The target was bacterial translation initiation factor IF-1.

Target sequence: MPLKVQGKVIEALADSTFRVLLEENNSEILAYVAGRLRMNKIKILPGDTVVVEINSLSDKRGRIVYRGRMK

Starting nanobody, numbered sequentially along the chain: QVQLQESGGGLVQAGGSLRLSCAASRSSISGYTMNWYRQPPGMQRELVATIASSGVTRYADSVKGRFTISRDRARNTVYLQMNSLKPEDTGVYYCNARRLDIRTLETYDYWGQGTQVTVSS

All structures and outcomes here came from computational prediction, not measurement, and real binding may differ.

## Round 1

Thr33Phe replaced a CDR1 threonine that hydrogen-bonded to target Glu28. Predicted binding was much weaker, and no reliable pose emerged. The ring could not make that bond and may have been too bulky.

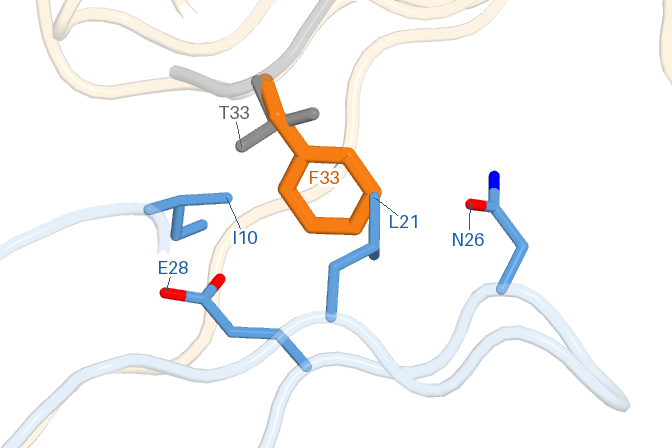
Thr33Phe near Ile10, Leu21, Asn26 and Glu28, with the old side chain gray, the new one orange and target residues blue. Each close-up shows one of several predicted models, with close polar atoms joined by dashes; the discussion ignores those that don't recur across predictions.

## Round 2

In Thr57Asp + Arg98Ser, CDR2's Thr57 had grazed target Lys8, and CDR3's Arg98 had hydrogen-bonded to the backbone of target Asn26. The pair was predicted to destabilize the complex. Asp57 found no lasting contact, and Ser98 only brushed target Glu28. Losing arginine's reach may have mattered, but neither replacement was tested alone.

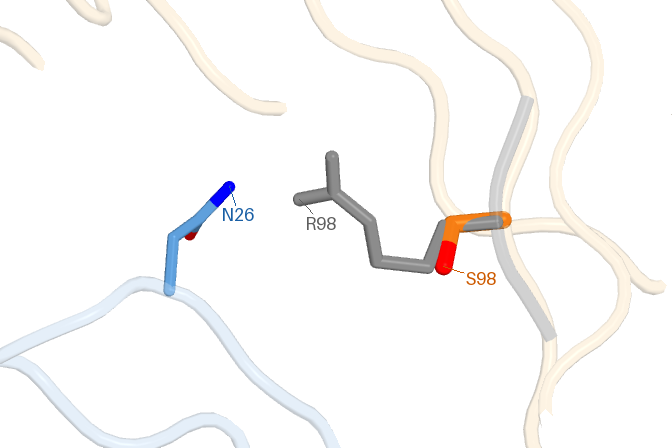
Arg98Ser with target Asn26.

## Round 3

Ser54Arg changed a CDR2 serine that hydrogen-bonded to the backbone of target Ile10. Predicted affinity was higher, and this became the running best. Arg54 lay against target Glu11 and formed a salt bridge with it, which probably outweighed the lost bond.

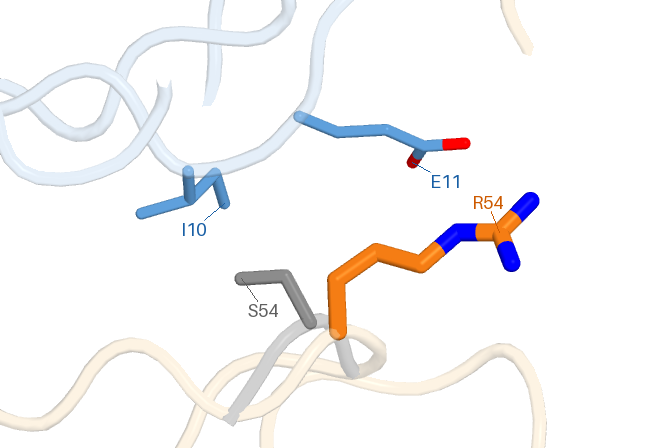
Ser54Arg with target Ile10 and Glu11.

## Round 4

Thr33Arg + Arg99Met removed the threonine bonded to target Glu28 and a CDR3 arginine close to the like-charged target Arg19. The variant scored far below the running best and had no dependable pose. Both changes looked electrostatically sensible, but arginine, like phenylalanine, may have crowded position 33. Met99's share was unknown.

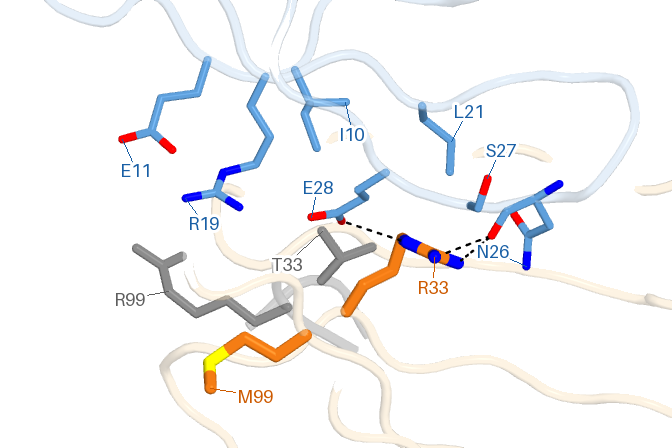
Thr33Arg + Arg99Met near target Arg19, Leu21, Asn26 and Glu28.

## Round 5

Leu105Phe altered a CDR3 leucine that rested on target Lys60 and Arg61 and made a backbone hydrogen bond to Lys60. It was predicted to be very harmful. Phe105 touched target Leu30 and Arg61, but it and binder Thr107 both lost their bonds to Lys60. The larger ring probably displaced this stretch of the loop.

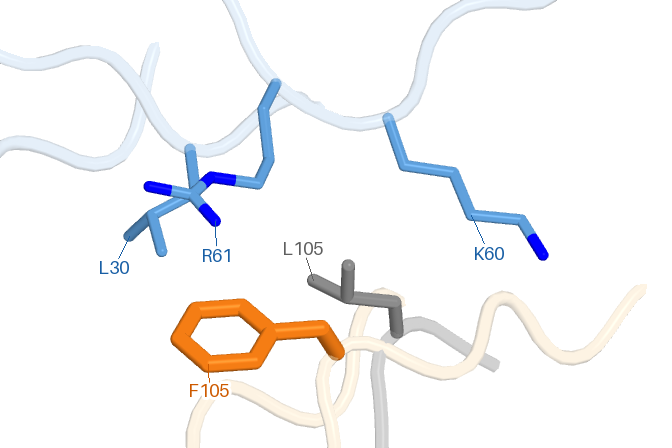
Leu105Phe with target Leu30, Lys60 and Arg61.

## Round 6

Arg54Ser + Arg99Asn exchanged the arginine paired with target Glu11 and the one near target Arg19. Predicted affinity was much lower. Ser54 regained its bond to the target's Ile10 backbone, while Asn99 scarcely reached Arg19 or Glu28. Binder Asn35 and Leu100 lost hydrogen bonds to target Asn26 and Glu28, respectively. Since Ser54 merely restored the starting residue, those losses pointed to Asn99, perhaps through a change in CDR3 shape.

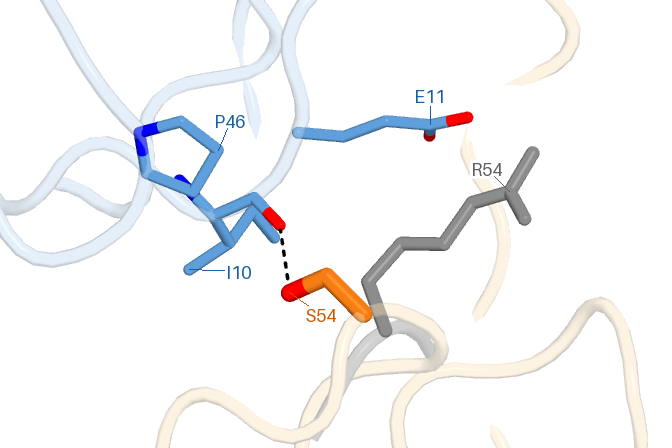
Arg54Ser with target Ile10, Glu11 and Pro46.

## Round 7

Leu100Glu replaced a CDR3 leucine that nestled against target Glu28, Ile29, Leu30 and Lys60, its backbone bonded to target Arg19 and Glu28. This was predicted to destabilize the complex severely, and the pose became uncertain. A carboxylate was probably ill suited to a partly hydrophobic site beside another glutamate.

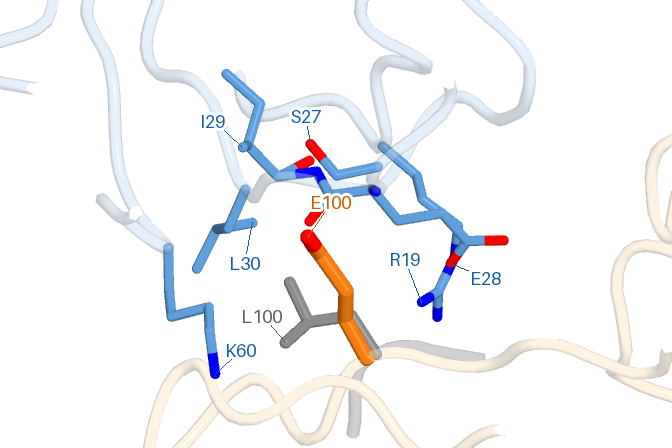
Leu100Glu, laid onto the earlier design's pose, with target Arg19, Glu28, Ile29, Leu30 and Lys60.

## Round 8

Arg54Ser + Val56Tyr removed the salt bridge to target Glu11 and changed a CDR2 valine touching target Lys8, Ile10, Pro46 and Gly47. Predicted binding was stronger, and both replacements were carried forward in the new running best.

Ser54 leaned on target Ile10, and Tyr56 covered Lys8, Ile10 and Leu21. Binder Thr33 gained contact with target Leu21, and Leu105 with target Leu30. Binder Thr50 left Leu21 and bonded to target Asn26, while Tyr37 and Arg58 lost their bonds to it. Only Tyr56 distinguished this design from the start, so it accounted for the gain over that design, probably by spreading its ring across the nonpolar face of the target's strands.

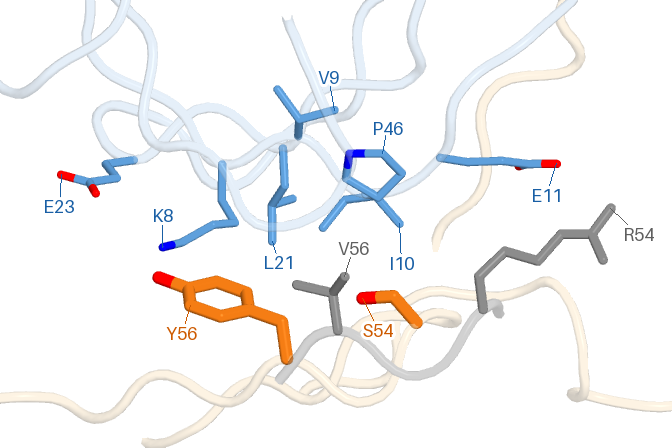
Val56Tyr + Arg54Ser with target Lys8, Ile10, Glu11 and Leu21.

## Round 9

Ser54Trp + Arg99Glu changed the serine on target Ile10 and the arginine near target Arg19. The pair was predicted to be highly harmful, leaving no trustworthy pose. Any attraction between Glu99 and Arg19 did not rescue it. Tryptophan's bulk or a disturbed CDR3 could have been responsible.

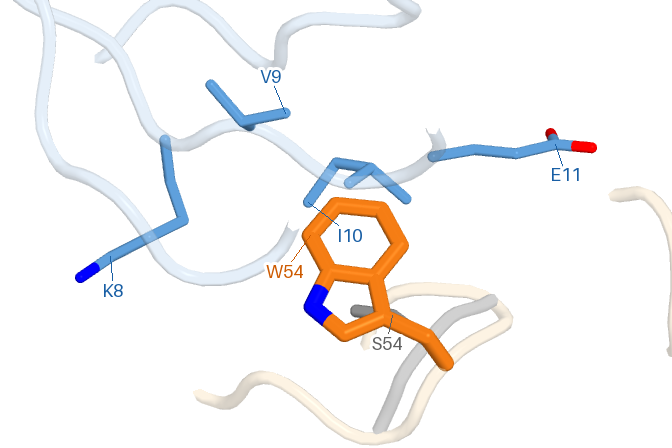
Ser54Trp, laid onto the earlier design's pose, with target Lys8, Val9, Ile10 and Glu11.

## Round 10

Leu100Tyr enlarged the leucine seated against target Glu28, Ile29, Leu30 and Lys60. Predicted affinity fell far lower. The nanobody adopted a different pose, with Tyr100 on target Lys8, Ile10, Pro46 and Gly47, suggesting that the original site could not accommodate the ring.

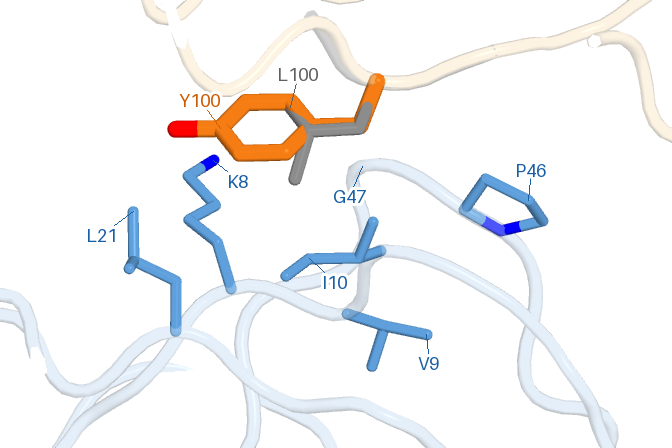
Leu100Tyr, with the old binder laid onto the new pose, near target Lys8, Ile10, Pro46 and Gly47.

## Round 11

In Arg58Gln + Leu105Val, CDR2's Arg58 had lain against target Glu23 and bonded to its backbone, while Leu105 had touched target Leu30, Lys60 and Arg61. The result scored well below the running best. Gln58 only skimmed target Glu23 and Asn26. Val105 lost Leu30 and its backbone bond to Lys60, and binder Thr107's bond to Lys60 also went. Both side chains may have been too short, though their effects were not separated.

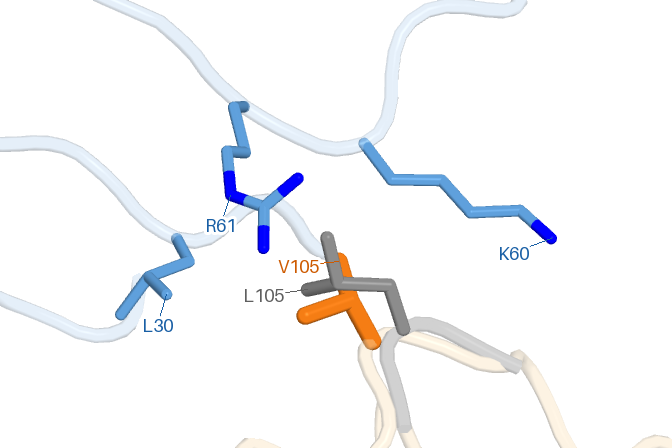
Leu105Val with target Leu30, Lys60 and Arg61.

## Round 12

Arg58Phe + Arg99Asn replaced the arginines beside target Glu23 and Arg19, respectively. Predicted binding was far weaker. Phe58 turned to target Lys8, Asn99 made only glancing contacts, and binder Asn35 and Thr50 lost their bonds to target Asn26. Asn35's bond had also gone in round 6, so Asn99 may have contributed alongside the loss of the Glu23 contact.

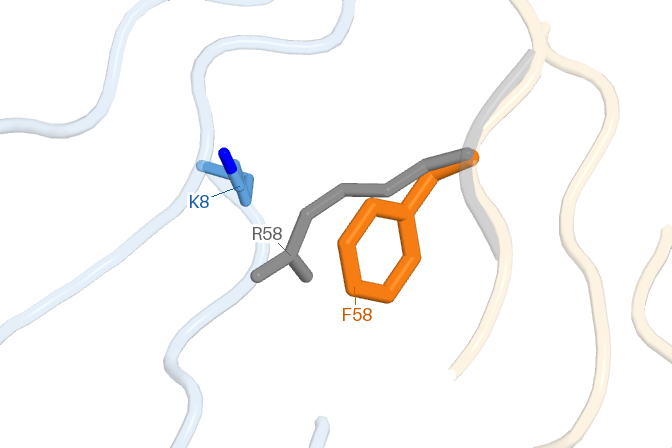
Arg58Phe, with the old binder laid onto the new pose, beside target Lys8.

## Round 13

Arg58Tyr changed only the arginine bonded to the backbone of target Glu23. It was predicted to destabilize the complex greatly. Tyr58 settled on target Lys8, while binder Tyr56 lost Lys8 and Leu21. The new ring apparently abandoned Glu23 and competed with its neighbour for the same surface.

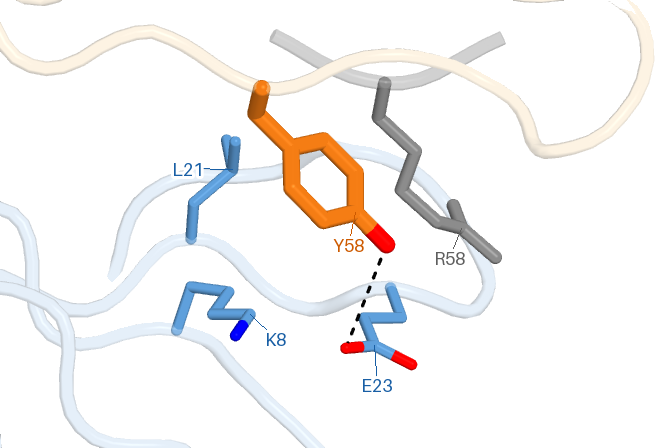
Arg58Tyr with target Lys8, Leu21 and Glu23.

## Round 14

Ile102Ser replaced a CDR3 isoleucine resting on target Leu13. Predicted affinity was lower. Ser102 hardly touched target Leu13 or Leu30. Target Arg19 bonded to binder Gly31 and Ser53 instead of Leu100, but these bonds apparently did not repay the lost hydrophobic contact.

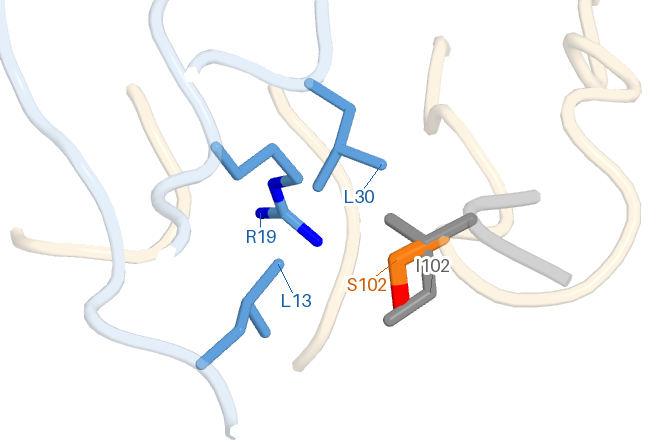
Ile102Ser with target Leu13, Arg19 and Leu30.

## Round 15

Ala52Gly removed a CDR2 methyl group that sat against target Ile10. The change was predicted to be very harmful. Gly52 kept no stable contact, binder Ser54 also left Ile10, and Leu100 lost its hold on target Arg19 and Lys60. A small cavity and a more flexible backbone may have loosened the fit.

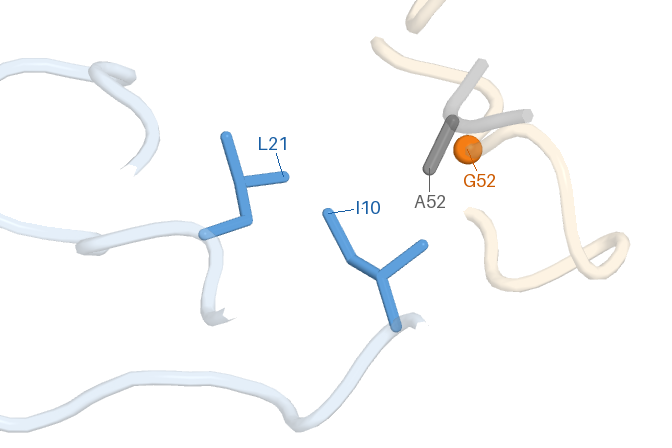
Ala52Gly with target Ile10 and Leu21.

## Round 16

Tyr56Val + Leu100Thr changed the tyrosine covering target Lys8, Ile10 and Leu21 and the leucine against target Glu28, Ile29, Leu30 and Lys60. Predicted binding was much weaker, with no convincing pose. The starting design had docked with Val56, which implicated Thr100, probably too short and polar for its site.

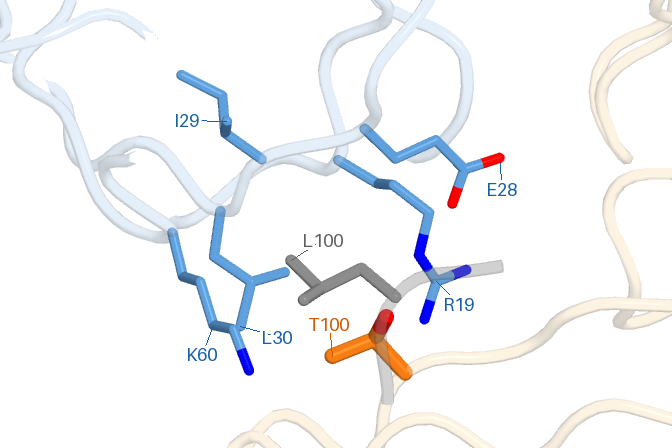
Leu100Thr with target Arg19, Glu28, Ile29, Leu30 and Lys60.

## The overall best

The round 8 design remained the best. It differed from the start only by Val56Tyr, scored far above it and had a confidently predicted interface.

Final nanobody: QVQLQESGGGLVQAGGSLRLSCAASRSSISGYTMNWYRQPPGMQRELVATIASSGYTRYADSVKGRFTISRDRARNTVYLQMNSLKPEDTGVYYCNARRLDIRTLETYDYWGQGTQVTVSS

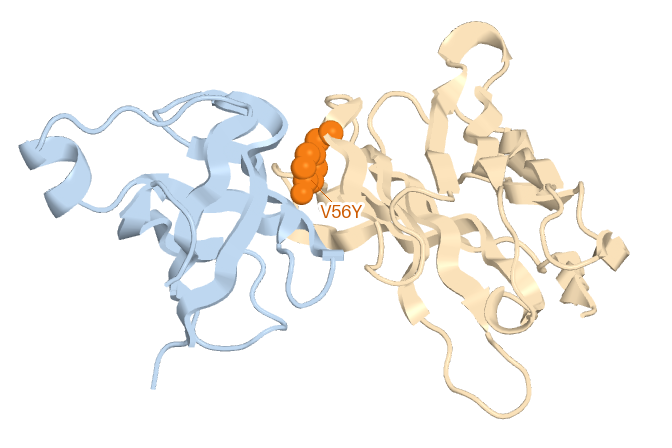
The whole final complex, with the target pale blue, the binder pale orange and the side chain that differs from the start as orange spheres.

## What the target wants

The predictions favored nonpolar side chains of the right size against the target's strands. In CDR2, that meant Tyr56 over target Lys8, Ile10 and Leu21, with Ala52 against Ile10. In CDR3, it meant Leu100 against target Glu28 to Leu30, Ile102 on Leu13, and Leu105 by Leu30, Lys60 and Arg61.

Around these, the predictions favored small, polar Thr33 at target Glu28 and long Arg58 at target Glu23. Binder Asn35, Thr50 and Arg98 bonded to target Asn26, and Thr107 to Lys60, though none was varied alone. Arg54 was predicted to help beside target Glu11 but was never combined with Tyr56.

The predictions argued against rings at binder positions 33, 58, 100 and 105, charged or polar residues at 100, and smaller ones at 52 and 102. Every variant replacing Arg99 also scored far below the running best, always alongside another replacement, so its nearness to target Arg19 was not reason enough to remove it.